Q: How does this 90-residue minibinder sit on its target, precorrin-2 dehydrogenase from Paenibacillus?

Target: MDKHPMYYPIMADVADATCVVVGGGPIGWRKIAGLLDCGARVVVVSPDGVPALEAAERDGKLVWHRRRFRPGDLAGAALAFAATNDEAANAAVREEARREGVLLNAAYGADQGDFLVPSVVRRGRLILAVTTGGASPKLARRIAGEWERTYGPEYEAYTELLDRLRGRVLSSEADAERKLLALGELLETDALERLRAGAPPAEVEADCMKLLQSKLQNT

Starting design: MTMEKLKEFVEDNADLLGMENADIEAKDVRRLKDGSQELDILLDGYPMSAILKKKGDKIEVRHKEKVSKGYKVGEPIFLPGEPVDNFDED

The two are predicted to dock like this:
Amino acid sequence: MDKHPMYYPIMADVADATCVVVGGGPIGWRKIAGLLDCGARVVVVSPDGVPALEAAERDGKLVWHRRRFRPGDLAGAALAFAATNDEAANAAVREEARREGVLLNAAYGADQGDFLVPSVVRRGRLILAVTTGGASPKLARRIAGEWERTYGPEYEAYTELLDRLRGRVLSSEADAERKLLALGELLETDALERLRAGAPPAEVEADCMKLLQSKLQNT
Amino acid sequence: MTMEKLKEFVEDNADLLGMENADIEAKDVRRLKDGSQELDILLDGYPMSAILKKKGDKIEVRHKEKVSKGYKVGEPIFLPGEPVDNFDED
């Protein structure tokens, strides 16, 4: 009976975590860029790389060991990525990750690693992730595309606004019952529609807070 | 058209090619002397190529990447799949 992995979905906080990417080509760069966007401490191991990698090193955004992978290179890593076009190097990375207990993404054959990177849509604090576990990468990408159209760029400002409004409600002087009433109204405002129409976020926040104040003061 | 079918093959196997989540734009295709086809793409806007060749009941894919010291052609990746009859077009 054939089995397939039951992936456990997580959102990993890799800020200031060491993440090692073995491979500096376009495939490796995709992993590097994504990790940098999340604030990881990126270490790249490869003899050479794409111009974008050279620029990132020049700008001090990462550490680049301009050589082949060698034993010990995964020391202290939270995550590792085997992303070269050299199978011998990728195999060496897999063996060290297994031996050292480092979670591995295998860019060329996801079944050879411990985790995969799903199709992702990000709108500020909103993260939508989809995978079919390899059954259909095209379907996963298609679903993510539908989400990009449904959840437009205004969701970046909207989710930041929701975070600030929630914080302001929770820090107010109102009692717990009034806070719960106000929290229940956070999604019932016209904030999203106004942001979609181009209203300045600060004005939208101020107006939302005025409406929520009535709930914080009502009995 | 061969370019569109090659792009679809790459997209269908993106997870095995390290291209999952990528925006893939096909730019050009050419046939090489050994019968393989070189597909030029933009991978999230970054240029690279895939070299595809029919090998029996599998498709051999090699990545061709521009790096600071020129171009590197990777080890073959053998993908399962029925032969795409349009891989061997004129």

A: All structures and outcomes here come from computation, not measurement. The binder's first helix meets target Pro137 and Lys138, and the following loop hydrogen-bonds to target Arg30, Ala107 and Val117 through Ser119. Its strands cover target Pro26, Ile27 and Tyr108, with polar contacts nearby to target Asp48, Glu54 and Asn85.

Q: Taking each candidate against the best design so far, does p.Leu43Trp/p.Lys66Tyr hurt predicted binding?

A: Yes, badly. Binder Leu43, in strand 2, rests against target Arg30, while Lys66, in strand 4, grazes target Val50. The candidate has no reliable placement. The aromatic rings may crowd the interface, but neither edit can be blamed alone.

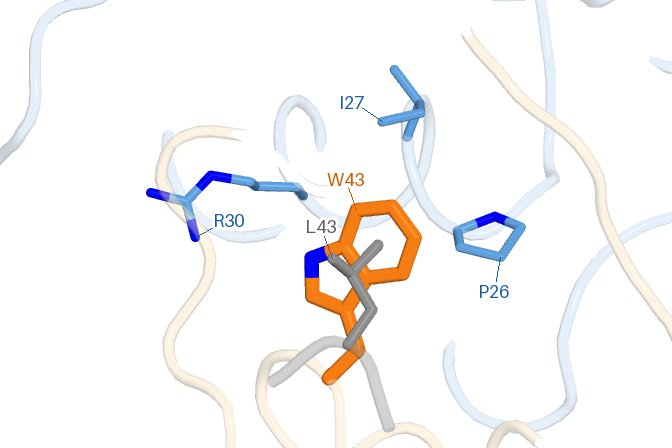
The p.Leu43Trp edit, old side chain gray and new orange, with target Pro26, Ile27 and Arg30 in blue. Each close-up shows one of several predicted models, with close polar atoms joined by dashes; the description keeps to bonds found in a majority of the models.

Q: Does p.Met48Leu favour or disfavour modelled binding?

A: It is predicted to disfavour it. Binder Met48, in strand 3, lies against target Pro26, and leucine leaves the docking uncertain. A branched side chain may fit that ring less well than flexible methionine.

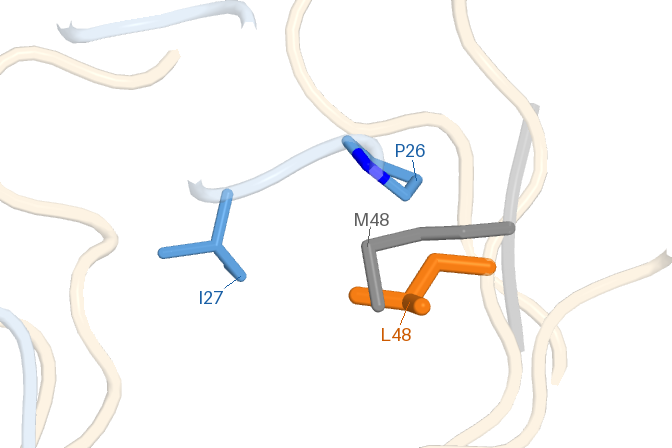
The p.Met48Leu edit with target Pro26 and Ile27.

Q: Is the binder improved by p.Ala14Ile/p.Lys69Glu?

A: It appears not; predicted binding worsens sharply. Binder Ala14, in helix 1, brushes target Pro137, while the binder's loop residue Lys69 has no steady partner. No clear pose emerges to distinguish the effects of added bulk and reversed charge.

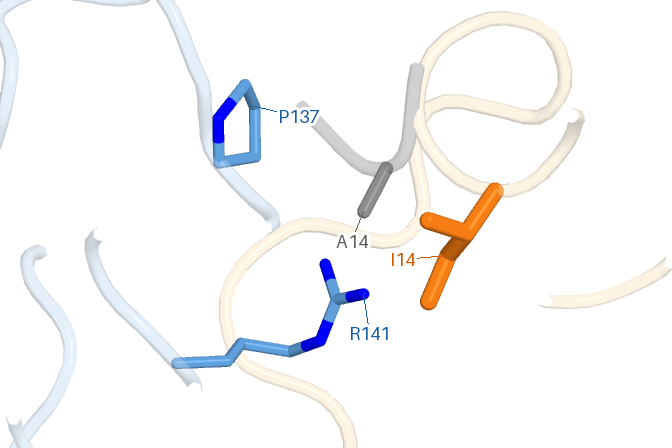
The p.Ala14Ile edit with target Pro137 and Arg141.

Q: After p.Leu17Thr, is the binder expected to bind more or less avidly?

A: Far less avidly, predictions suggest. Binder Leu17, in helix 1, only skims target Ile27, Ala107 and Tyr108, yet threonine yields no dependable arrangement. Being smaller, polar and less suited to helices, it may unsettle the binder locally.

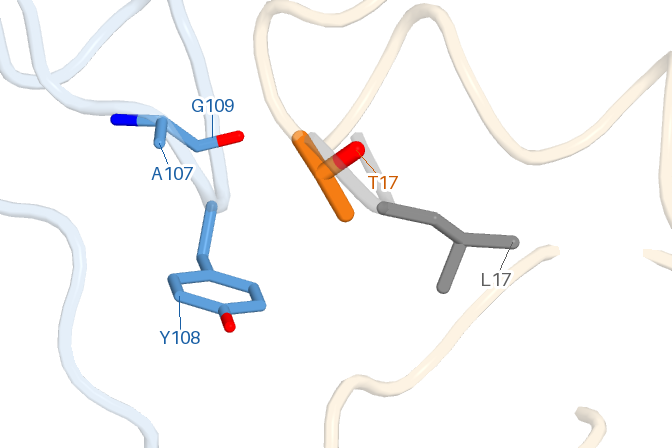
The p.Leu17Thr edit, overlaid on the earlier pose, with target Ala107, Tyr108 and Gly109.

Q: Is p.Ala14Lys/p.Glu75Asp a stronger predicted binder than the best design so far?

A: No, it is modelled as weaker, its position unresolved. Binder Ala14 sits near target Pro137, where lysine adds length and charge. The binder's loop residue Glu75 bonds to target Asn85 backbone to backbone, which aspartate could also do, so that contact offers no explanation.

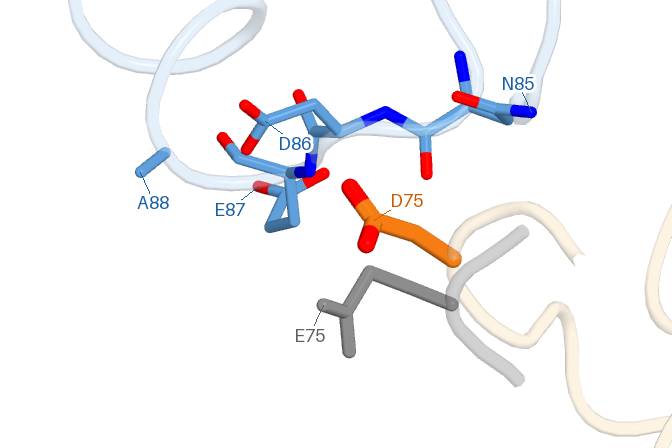
The p.Glu75Asp edit, overlaid on the earlier pose, with target Asn85 through Ala88.

Q: Can p.Asp15Val/p.Lys69Arg be regarded as beneficial for engaging the target?

A: No, it is predicted to be highly detrimental. Binder Asp15 leans on target Pro137, binder Lys69 makes no lasting contact, and the candidate cannot be placed reliably. Valine may suit helix 1 poorly, though its effect is not isolated.

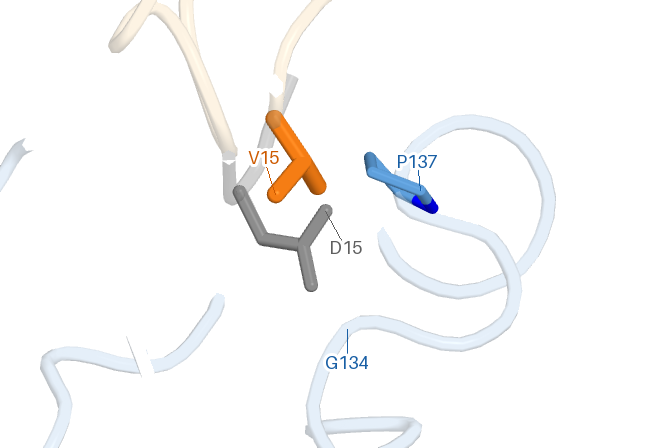
The p.Asp15Val edit with target Gly134 and Pro137.

Q: Does p.Lys66Glu/p.Gly74Thr hurt predicted binding?

A: No, it helps, and both edits carry forward. Binder Glu66 keeps lysine's light contact with target Val50 and also brushes Pro51. In a binder loop, Thr74 settles against target Asn85, which glycine hardly reached, and binder Glu75 gains a backbone hydrogen bond to it. This closer fit may contribute, but the edits are not separated.

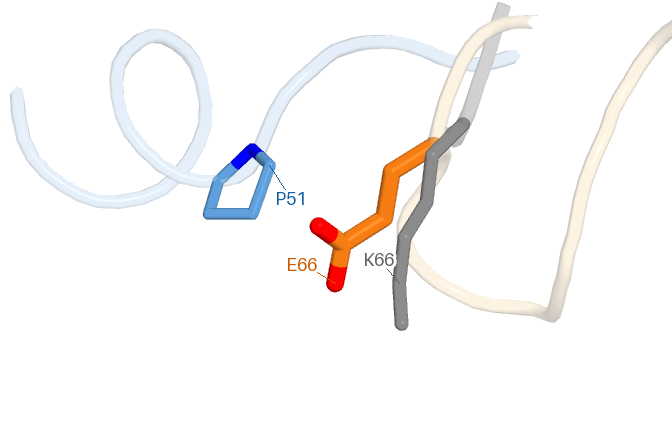
The p.Lys66Glu edit with target Pro51.

Q: Does p.Met19Gly/p.Lys72Arg favour or disfavour modelled binding?

A: It strongly disfavours it in the prediction. The binder's loop residue Met19 now grazes target Ile27 and Arg30, and its Lys72, in strand 5, grazes target Asp48. The candidate finds no convincing position, perhaps because glycine loosens the loop, although arginine could also matter.

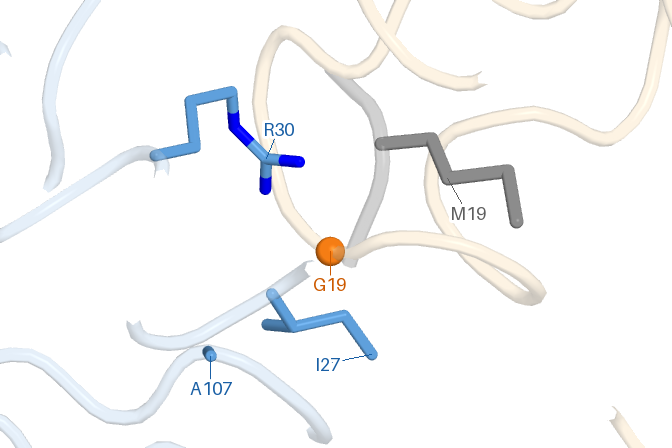
The p.Met19Gly edit with target Ile27, Arg30 and Ala107.

Q: Is the binder improved by p.Glu11Tyr/p.Glu65Pro?

A: It appears not; computed binding is much worse. Binder Glu11, in helix 1, lightly meets target Arg141, and binder Glu65 rests on target Pro26. The new contacts are uncertain. Proline may disrupt strand 4, while tyrosine removes a charge complementary to arginine.

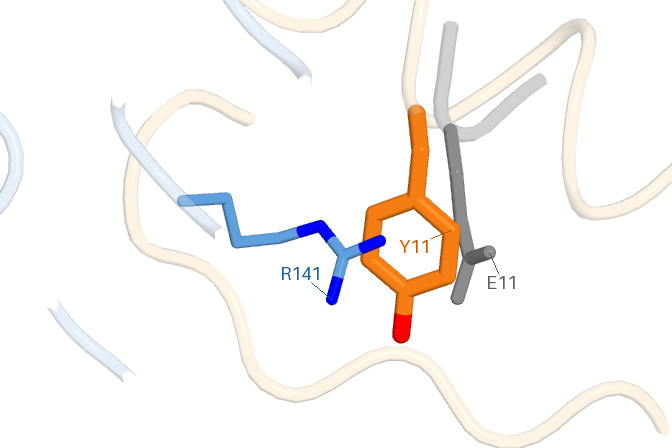
The p.Glu11Tyr edit with target Arg141.

Q: After p.Tyr46Ile/p.Asp85Glu, is binding expected to be more or less avid?

A: More avid, by prediction, and both edits stay. In strand 3, binder Tyr46 only skims target Trp29 and Ala52, whereas isoleucine nestles against target Pro26 and Trp29. A compact hydrophobic group plausibly suits those rings. Binder loop position 85 has no steady contact either way, but could still contribute.

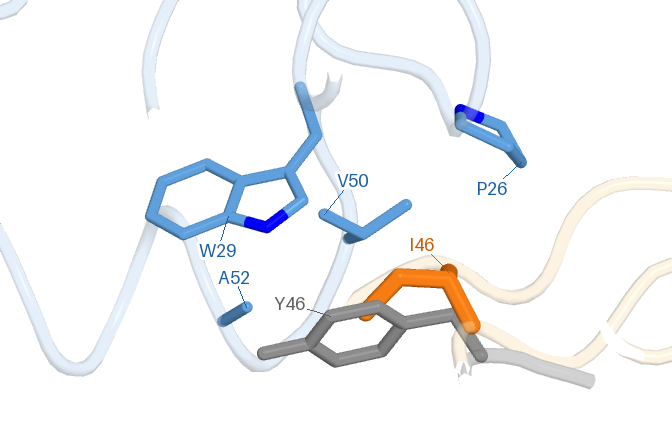
The p.Tyr46Ile edit with target Pro26, Trp29, Val50 and Ala52.

Q: Is p.Ala14Trp/p.Glu66Met a stronger predicted binder than the best design so far?

A: No, it is computed to be weaker. Binder Ala14 now brushes target Arg141; tryptophan instead presses on target Pro137 and hydrogen-bonds to its backbone. Binder Met66 trades glutamate's packing on target Pro51 for a glancing contact with Val50.

Elsewhere, hydrogen bonds form to target Lys31, Gly49 and Val120, but binder Asp12 loses its salt bridge to target Lys138, and binder Asn21 its bonds to target Val117 and Ser119. The losses may outweigh the gains.

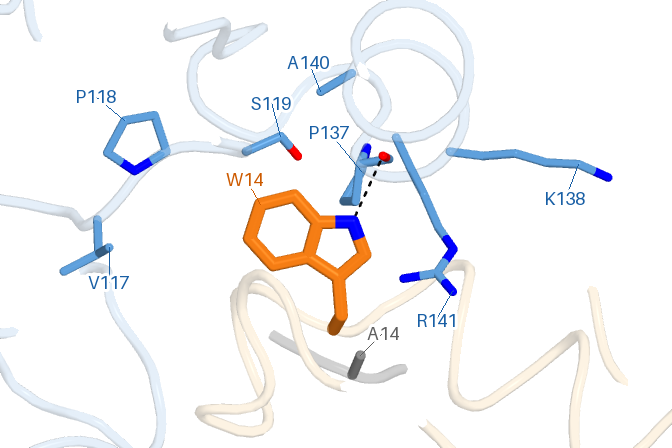
The p.Ala14Trp edit with target Val117, Ser119, Pro137, Lys138 and Arg141.

Q: Can p.Gly18Ile/p.Ser68Asn be regarded as beneficial?

A: No, it is modelled as very detrimental. Both sit in binder loops: Gly18 lies close to target Ile27, Arg30, Ala107 and Tyr108, and binder Ser68 hydrogen-bonds to target Glu54. With no trustworthy pose, crowding by isoleucine and loss of serine's bond remain guesses.

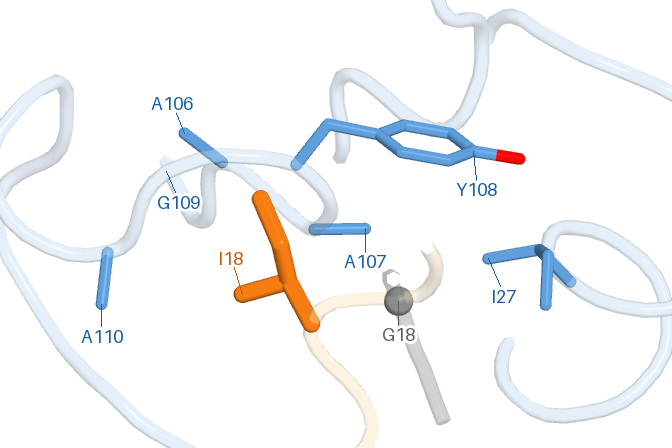
The p.Gly18Ile edit, overlaid on the earlier pose, with target Ile27, Ala107 and Tyr108.

Q: Does p.Asn21Leu hurt predicted binding?

A: Yes, severely. The binder's loop residue Asn21 hydrogen-bonds to target Ser119 and the backbone of Val117 and Pro118. Leucine is similar in size, but its side chain cannot make those bonds, which probably explains why no clear docking remains.

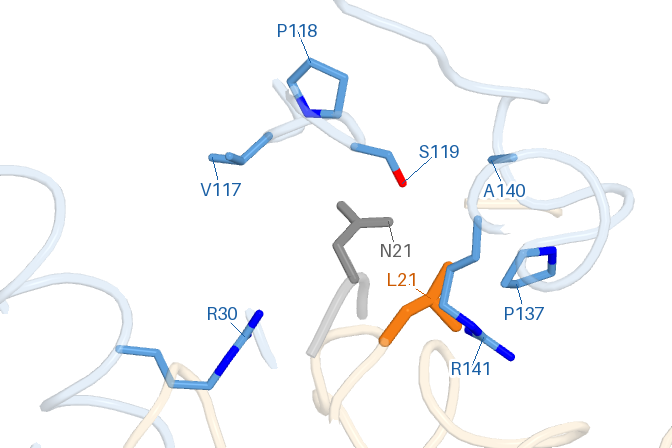
The p.Asn21Leu edit, overlaid on the earlier pose, with target Val117, Pro118 and Ser119.

Q: Does p.Glu11Asp/p.Glu65Gln favour or disfavour modelled binding?

A: It is predicted to disfavour it greatly. Binder Glu11 just reaches target Arg141, and binder Glu65 lies on target Pro26. Shorter aspartate might miss the arginine, but these contacts hardly explain why such conservative edits leave the pose undetermined.

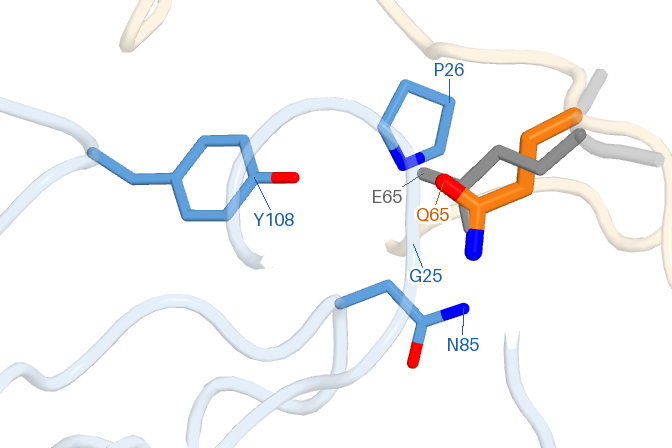
The p.Glu65Gln edit with target Gly25, Pro26, Asn85 and Tyr108.

Q: Is the binder improved by p.Glu65Tyr?

A: It appears so; predicted binding improves, and the edit is kept. In the binder's strand 4, glutamate contacts target Pro26, while tyrosine covers target Gly25, Pro26 and Val50. Its broad ring likely suits this largely nonpolar patch.

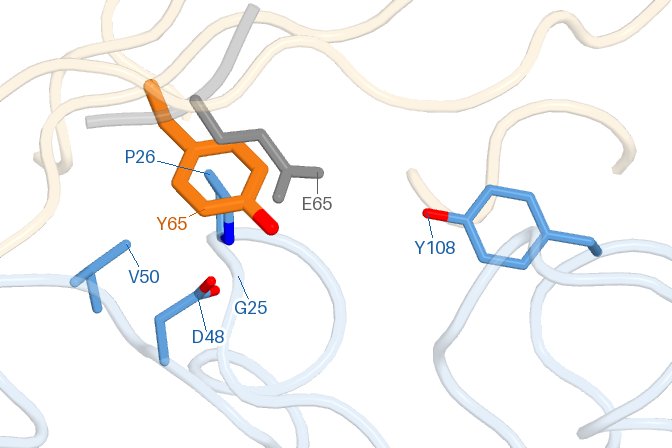
The p.Glu65Tyr edit with target Gly25, Pro26 and Val50.

Q: After p.Ala22Gly, is binding expected to be more or less avid?

A: Apparently neither; computed binding looks unchanged, so alanine stays. The binder's loop residue Ala22 sits against target Arg30, whereas glycine merely brushes Arg30 and Arg141. Binder Leu43 also loses its packing on target Pro26, suggesting some slack in these contacts.

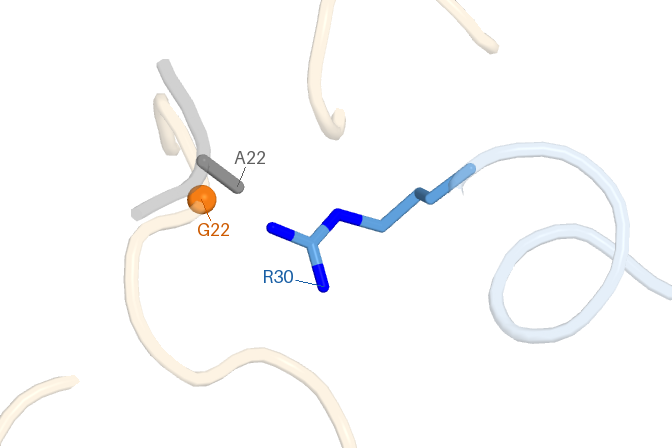
The p.Ala22Gly edit with target Arg30.

Q: Is p.Thr74Gln a stronger predicted binder than the best design so far?

A: No, it is modelled as about equivalent, and threonine stays. Binder Thr74 both rests on and hydrogen-bonds to target Asn85. Glutamine keeps only the packing, so that bond seems dispensable.

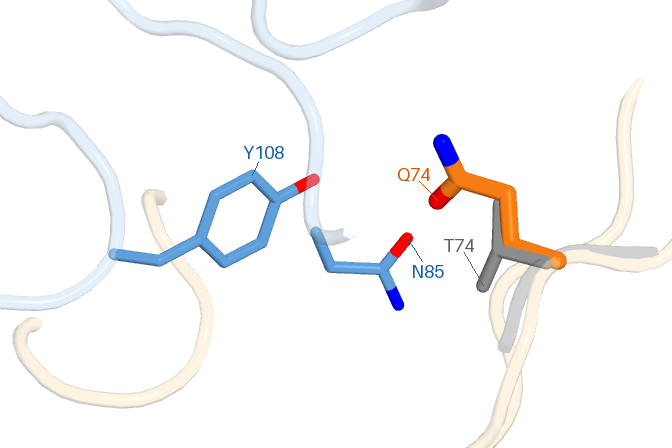
The p.Thr74Gln edit with target Asn85 and Tyr108.

Q: Which design is best overall?

A: The one carrying p.Tyr46Ile/p.Glu65Tyr/p.Lys66Glu/p.Gly74Thr/p.Asp85Glu, predicted to be far better than the start, with a confidently modelled interface.

Final design: MTMEKLKEFVEDNADLLGMENADIEAKDVRRLKDGSQELDILLDGIPMSAILKKKGDKIEVRHKYEVSKGYKVTEPIFLPGEPVENFDED

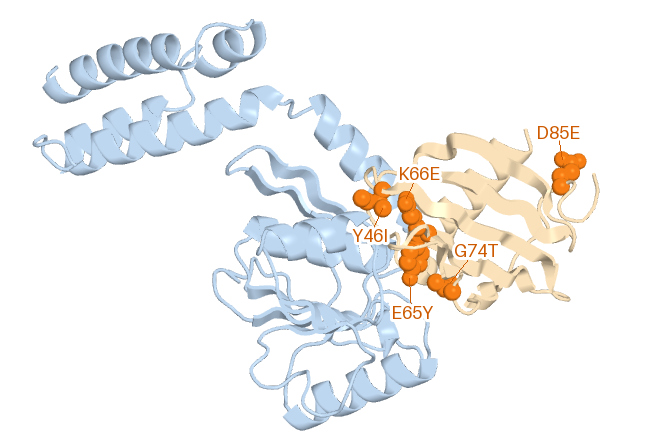
The final complex, target pale blue and binder pale orange, with side chains that differ from the start as orange spheres.

Q: What does this target want from a binder?

A: The predictions favour hydrophobic cover around target Pro26, Trp29 and Val50: tyrosine at binder position 65, methionine at 48 and, less certainly, isoleucine at 46. They also favour asparagine at binder 21, bonding to target Val117 and Ser119, and a side chain at binder 74 that reaches target Asn85. Acidic binder residues 11, 12 and 44 pair with target Arg141, Lys138 and Arg30 respectively, and binder Lys72 with target Asp48, though no candidate isolates these salt bridges.

In the binder, the predictions disfavour leucine at 21 or 48 and threonine at 17. Bulk at 14 or 18, glycine at 19, proline at 65 and replacing Glu11 also look risky, though that evidence comes only from paired edits.